What a minibinder needs to fit a WXG100 protein

The chemical problem at this site is to cover a long helical surface rich in leucine, methionine and aromatic side chains while accommodating the charged and polar groups scattered along it. The target is a WXG100 family type VII secretion protein from Eubacterium cellulosolvens, possibly a single domain of it. The binder has 74 residues, forming two helices joined by a loop.

Target sequence: MGKNLSEICLRYRQTACQLEEMRNMTASMRVYVEEDFDSALTRLTSSWKGQVAEEYQRRGKRLQRSYLDSLDELEQCLDTLRLAARNIYEAEMQNASRAASGNVKEW

Starting binder: MSRRERERELIRALARAFDGFKDLYRAFGSFSNSSYSDDAYEALRRSIKIAMRRAVEGLAELADFAEEAEEREE

Modelled complex:
Amino acid sequence: MGKNLSEICLRYRQTACQLEEMRNMTASMRVYVEEDFDSALTRLTSSWKGQVAEEYQRRGKRLQRSYLDSLDELEQCLDTLRLAARNIYEAEMQNASRAASGNVKEW
Amino acid sequence: MSRRERERELIRALARAFDGFKDLYRAFGSFSNSSYSDDAYEALRRSIKIAMRRAVEGLAELADFAEEAEEREE
Repeated sequence: MGKNLSEICLRYRQTACQLEEMRNMTASMRVYVEEDFDSALTRLTSSWKGQVAEEYQRRGKRLQRSYLDSLDELEQCLDTLRLAARNIYEAEMQNASRAASGNVKEW
Repeated sequence: MSRRERERELIRALARAFDGFKDLYRAFGSFSNSSYSDDAYEALRRSIKIAMRRAVEGLAELADFAEEAEEREE
């Protein structure tokens, strides 16, 4: 049983909205990691010297990079899913349109 | 602000960032529309879980190091 155009459009709009929400969450997380966390690490190590301080800074920077890498990977997955959802939507719209125009009435 | 207070500030900041990943996983759970059972959907699900695991492990490692370093100076 084929879907009607209204149902196809509604499902796509819901999906697009959910993906946008998740993208906004990742964007907010990125700003926090790039600004607030970075500032906290800088304050910790600004007047602290020695081998322990250097190791702490290396570990903090590595963890900061790990968070940013995870966010980069998430952004890529969100982009891939957004394009996949759009492609599915376009295919469904085409199929519904072809079915409507090629529908042989029960004559 | 003492070094110990700054260390606690950093650990709290990392914990808040981890809470962001948890919130993202919760949002994904609400997104679990069965019409998206393709590779892209599963890749996103896996990526969030990996991010959470990395964050938990990294936070625990840094906290352990911070505790060890604090004990040596006291």

Every structure here, and every gain, loss or tie, is a computational estimate rather than a measurement. Each trial alters the template, meaning the best design so far. Changed residues always belong to the binder, and the partners they touch belong to the target.

Trial 1. Problem: Binder Arg6 lies against target Arg43 and Leu44 and hydrogen-bonds to the Arg43 backbone. Arg16 touches target Tyr32, while Arg54 hydrogen-bonds to Ser70 and forms a salt bridge with Glu73. What do R6A, R16V and R54A do together? Solution: They are expected to reduce affinity, so the template stays. Ala6 keeps Leu44 and Val16 keeps Tyr32, but Ala54 only grazes the target. Losing the arginines' polar bonds probably contributes.

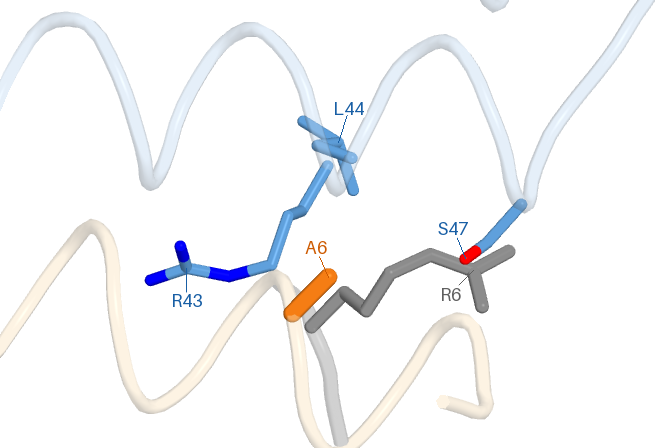
R6A beside target Arg43, Leu44 and Ser47; close-ups show the old side chain in gray, the new in orange and target residues in blue. These views use one predicted model apiece and draw its polar contacts as dashes; the text follows the consensus of the predictions, so the two can differ.

Trial 2. Problem: Binder Gly20 skims target Met29, Asn33 has no lasting partner, and Ala55 rests on target Tyr67. How do G20F, N33E and A55W fare? Solution: The modelled interaction gets much weaker. Phe20 reaches target Met25, Thr26, Met29 and Leu71, Trp55 touches Leu63 and Tyr67, and Glu33 remains unpaired. Binder Phe21 loses Met29 and Leu71, suggesting that the added bulk displaces an already well-seated ring.

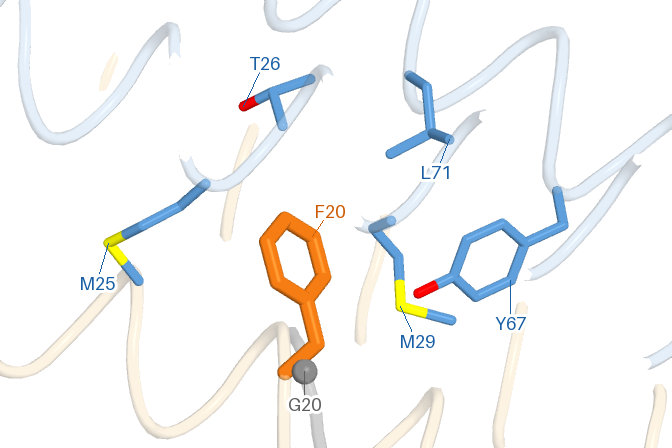
G20F with target Met25, Thr26, Met29, Tyr67 and Leu71.

Trial 3. Problem: Binder Ala13 has no steady contact, and Arg54 bonds to target Ser70 and Glu73. What follows from A13R and R54Q? Solution: The pair underperforms in silico. Arg13 forms a salt bridge with target Asp36 but sits near the like-charged Arg43, while Gln54 merely brushes Ser66 and Ser70. The new bridge may not repay that repulsion and the lost bonds.

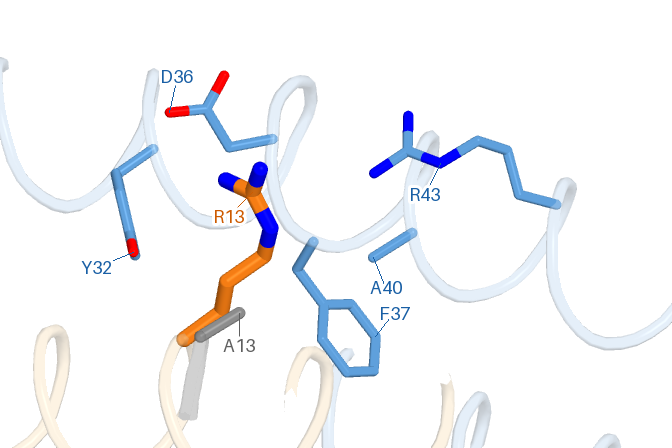
A13R among target Tyr32, Asp36, Phe37, Ala40 and Arg43.

Trial 4. Problem: Binder Phe28, in the first helix, makes only glancing contact with target Met22. What is the effect of F28L? Solution: This change is expected to enhance affinity and enters the template. Leu28 settles against Met22, and binder Ala13 gains target Phe37, although binder Tyr36 loses Thr15. A smaller, branched side chain may fit beside the methionine more easily than a rigid ring.

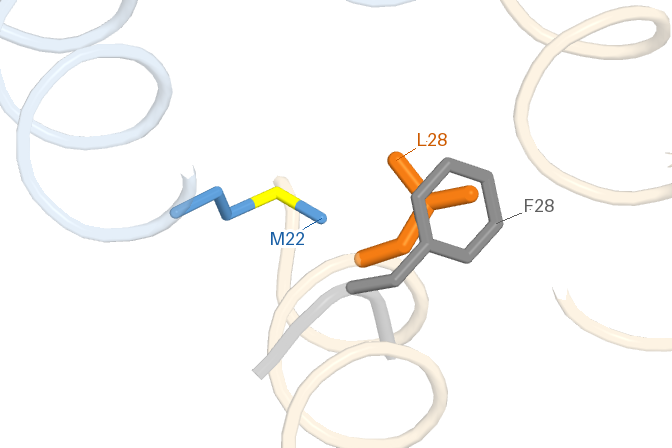
F28L next to target Met22.

Trial 5. Problem: Binder Arg3 leans on target Trp48, and Phe65 covers Val52, Glu55, Tyr56 and Arg59. What happens with R3E and F65P? Solution: The calculation strongly disfavors them and cannot place the binder with confidence. Proline removes a broad aromatic surface and disrupts helical hydrogen bonding, making it the likelier cause, but the charge reversal at position 3 cannot be excluded.

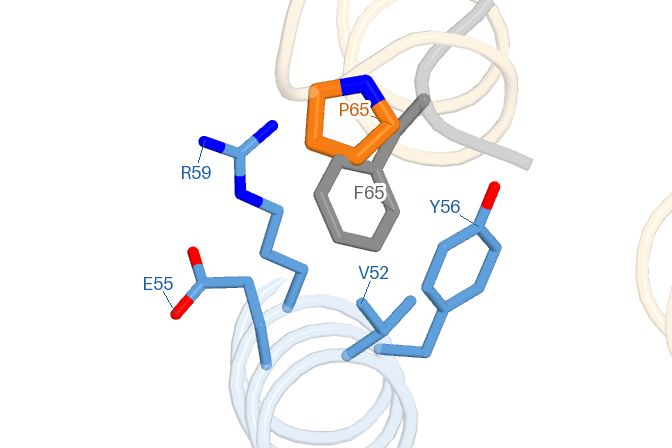
F65P with target Val52, Glu55, Tyr56 and Arg59.

Trial 6. Problem: Binder Arg54 engages target Ser70 and Glu73. What does R54I do alone? Solution: The modelled interaction gets weaker. Ile54 makes only marginal contact with Ser66 and Ser70 and can supply neither a side-chain hydrogen bond nor a charge. This isolated change suggests that the polar patch needs arginine's reach and positive tip, which may also help explain trials 1 and 3.

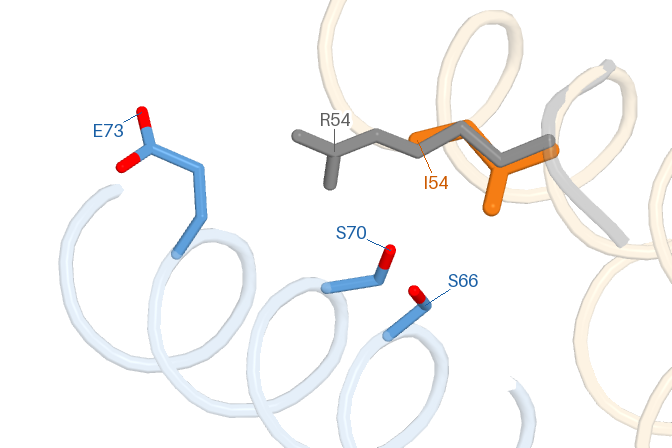
R54I facing target Ser66, Ser70 and Glu73.

Trial 7. Problem: Binder Leu10 nestles among target Phe37, Ala40, Leu41 and Tyr56, while Gly58 just reaches Leu63. How do L10T and G58Q compare with the template? Solution: They underperform in silico. Gln58 meets Leu63 and hydrogen-bonds to target Ser66, but Thr10 keeps only Phe37 and Tyr56, and binder Arg54 loses its salt bridge. An underfilled hydrophobic pocket and the broken bridge are both plausible costs.

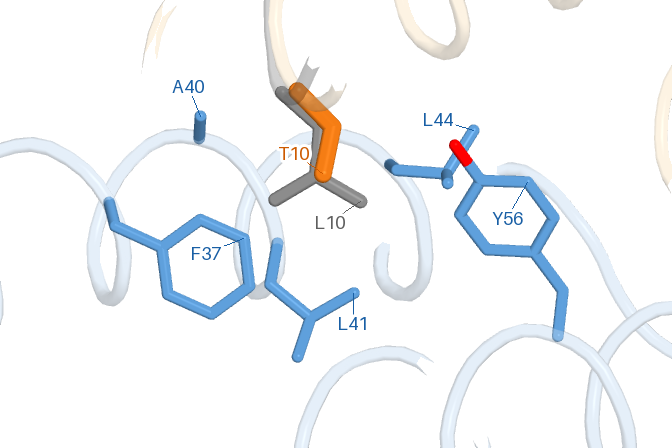
L10T among target Phe37, Ala40, Leu41, Leu44 and Tyr56.

Trial 8. Problem: Binder Ala27 touches target Met22 and Met25, and Leu59 grazes Leu63 and Tyr67. What comes of A27K and L59E? Solution: The calculation favors the pair, and both are carried forward. Lys27 keeps the methionines and adds a salt bridge to target Glu21, while Glu59 only skims Leu63. Lysine's hydrocarbon stem and charged tip seem suited to this mixed surface, though neither change is tried alone.

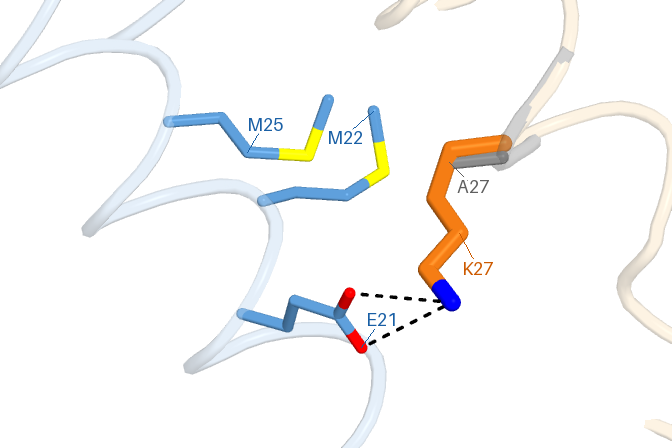
A27K with target Glu21, Met22 and Met25.

Trial 9. Problem: Binder Arg3 now contacts target Leu44 and Trp48, and Ala66 touches Tyr56. What do R3S and A66Y do? Solution: Predicted affinity is about unchanged, and the template stays. Ser3 loses Trp48 and scarcely reaches Leu44, but Tyr66 meets both Trp48 and Tyr56. One helix may simply take over the tryptophan contact from the other.

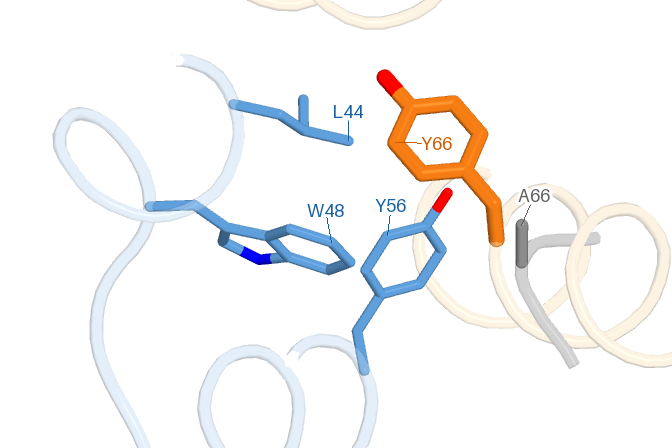
A66Y near target Leu44, Trp48 and Tyr56.

Trial 10. Problem: Binder Glu7 lies against target Leu44, and Phe65 spans Val52, Glu55, Tyr56 and Arg59. What results from E7V and F65M? Solution: The combination is expected to reduce affinity. Val7 touches Tyr56 instead of Leu44. Met65 retains Arg59 and Tyr56, with a backbone hydrogen bond to the latter, but gives up Val52 and Glu55. Binder Leu10 also loses Tyr56. A flexible chain may cover this patch less well than a flat ring.

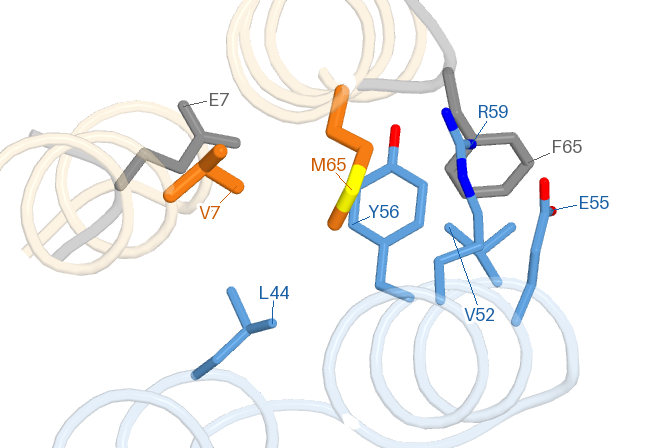
F65M and E7V with target Leu44, Val52, Glu55, Tyr56 and Arg59.

Trial 11. Problem: Binder Leu14 contacts target Phe37, Leu63 and Tyr67. In the binder's loop, Phe31 touches target Gln18, Leu19 and Met22, and Tyr36 touches Thr15, Leu81 and Ala85. How do L14I, F31I and Y36L fare? Solution: They outperform in silico, and all three join the template. Ile14 keeps Phe37 and Leu63, Ile31 keeps Gln18, and Leu36 meets Thr15, Leu19 and Leu81. Binder Ser35 gains a hydrogen bond to Thr15, although Leu28 loses Met22. Smaller side chains may let the loop settle better, but credit belongs to the group.

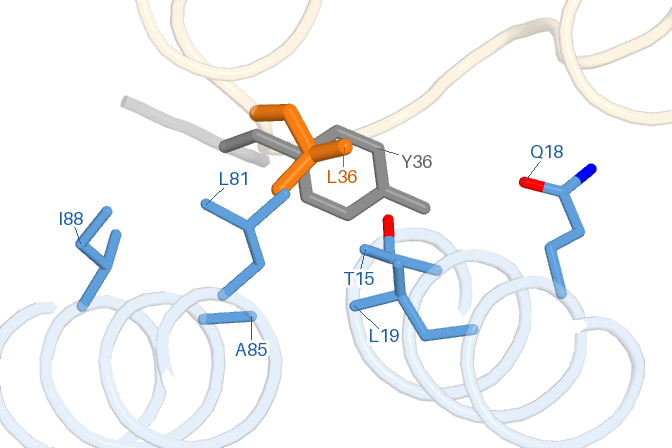
Y36L among target Thr15, Gln18, Leu19, Leu81, Ala85 and Ile88.

Trial 12. Problem: Binder Ile50, in the second helix, has no persistent target contact. What does I50V do? Solution: The calculation is essentially indifferent, so Ile50 stays. Val50 also makes no steady contact, and trimming a carbon away from the interface probably disturbs little.

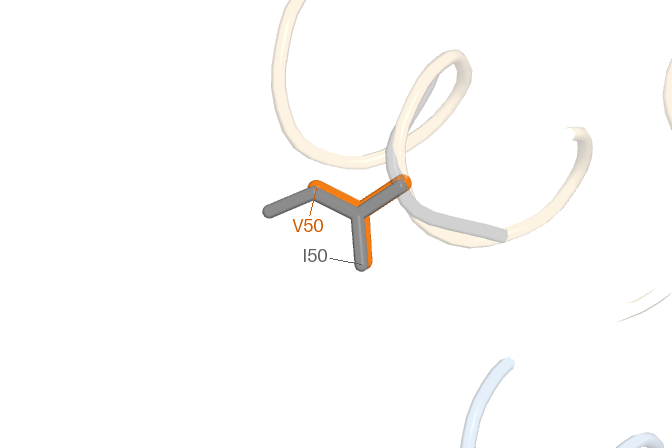
I50V, with no target residue near enough to draw.

Trial 13. Problem: Binder Ser35 touches target Arg11 and hydrogen-bonds to Thr15, while Glu68 has no steady partner. What is the effect of S35R and E68A? Solution: The modelled interaction is about as strong as before, and neither change is kept. Arg35 trades the Thr15 bonds for a salt bridge to target Glu92, close to the positive Arg11, and Ala68 remains unpaired. Gains and losses plausibly cancel.

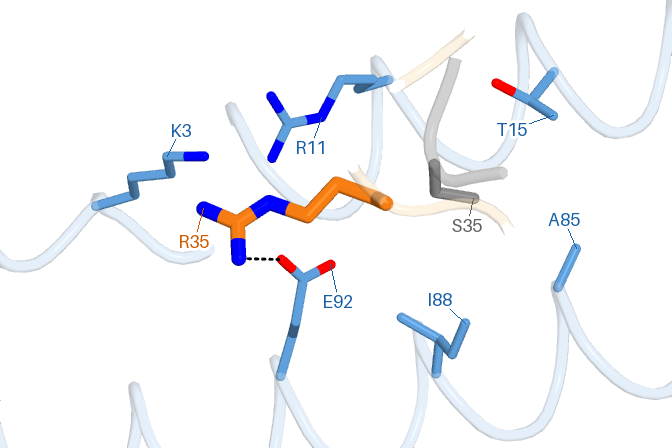
S35R with target Lys3, Arg11, Thr15, Ala85, Ile88 and Glu92.

Trial 14. Problem: Binder Ile31 touches target Gln18, Ala40 skims Leu81, and Arg54 bonds to Ser70 and Glu73. What follows from I31F, A40R and R54P? Solution: The calculation disfavors this set. Phe31 adds target Met22, but Arg40 and Pro54 make only glancing contacts. Losing the Arg54 bonds is a likely cause, and proline may also strain the helix.

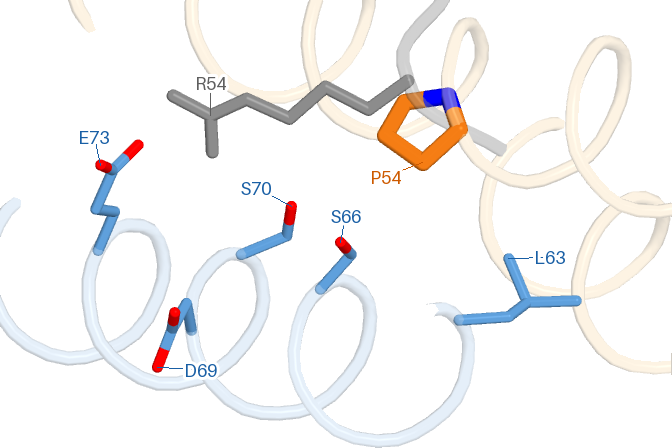
R54P opposite target Leu63, Ser66, Asp69, Ser70 and Glu73.

Trial 15. Problem: Binder Ala13 contacts target Tyr32 and Phe37, Leu24 contacts Met22, Met25 and Thr26, and Ala55 rests on Tyr67. What do A13L, L24I and A55L do? Solution: Together they are expected to reduce affinity. Leu13 keeps its partners and adds a backbone hydrogen bond to Tyr32, Ile24 exchanges Thr26 for Leu74, and Leu55 only brushes Leu63 and Tyr67. Binder Asn33 and Ser35 lose hydrogen bonds, though Ser34 gains one. Extra bulk may shift the binder, but these mixed contacts identify no clear cause.

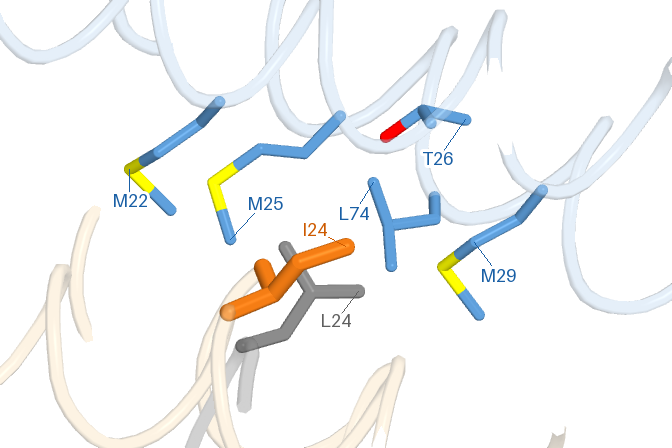
L24I with target Met22, Met25, Thr26, Met29 and Leu74.

Trial 16. Problem: Binder Arg3 touches target Trp48, Leu10 sits among Phe37, Ala40, Leu41, Leu44 and Tyr56, and Arg54 pairs with Ser70 and Glu73. How do R3L, L10F and R54A fare? Solution: The modelled interaction gets weaker. Leu3 and Phe10 keep the same partners, whereas Ala54 loses its polar bonds. That loss could suffice, so the result says little about phenylalanine in this pocket.

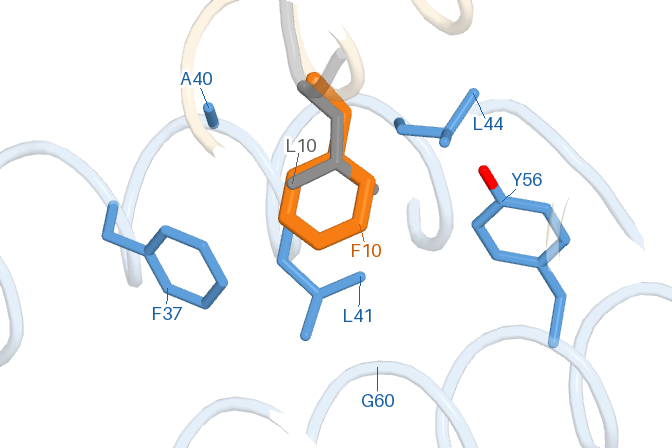
L10F among target Phe37, Ala40, Leu41, Leu44, Tyr56 and Gly60.

Trial 17. Problem: Binder Ala17 lies against target Tyr67, and Ile31 against Gln18. What comes of A17S and I31M? Solution: Predicted affinity holds roughly level, and the template stays. Ser17 and Met31 keep those partners, although binder Ala13 loses target Phe37. Both positions appear to tolerate modest substitutions.

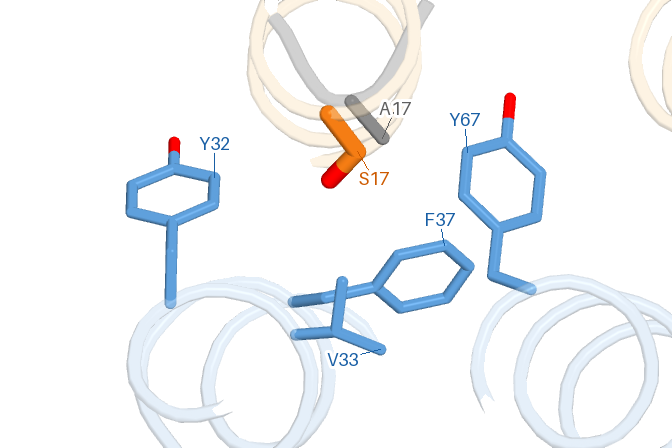
A17S near target Tyr32, Val33, Phe37 and Tyr67.

The best design overall is the template from trial 11, carrying L14I, A27K, F28L, F31I, Y36L and L59E. It far outperforms the starting binder in silico, and its interface is predicted with confidence.

Final binder: MSRRERERELIRAIARAFDGFKDLYRKLGSISNSSLSDDAYEALRRSIKIAMRRAVEGEAELADFAEEAEEREE

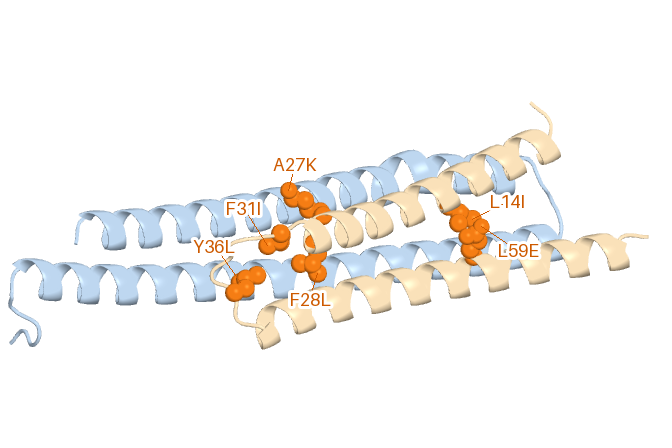
The final complex, with the target pale blue, the binder pale orange and side chains that differ from the start as orange spheres.

The predictions favor a hydrophobic stripe along both binder helices. In the first, Leu10 fills the pocket around target Phe37 and Leu41, Ile14 meets Phe37 and Leu63, Phe21 lies among Met29, Tyr67, Leu71 and Leu74, and Leu24 covers Met22 and Met25. In the second, binder Leu44 and Ile48 cover the target's Leu74 to Leu81 stretch, while Leu62 and the aromatic Phe65 meet Tyr56 and Arg59. Aliphatic side chains are favored at binder position 28 and, as a group with Ile14, at 31 and 36.

Along the edges, the calculations favor long, positive side chains facing target acids. Binder Arg54 opposite Glu73 and Ser70 is best supported, since every design replacing it underperforms, and Lys27 opposite Glu21 has support as part of a pair. The predictions argue against helical prolines, a small polar residue at binder position 10, added bulk at 13, 20 or 55, and loss of the ring at 65, although each of these warnings comes from combined changes.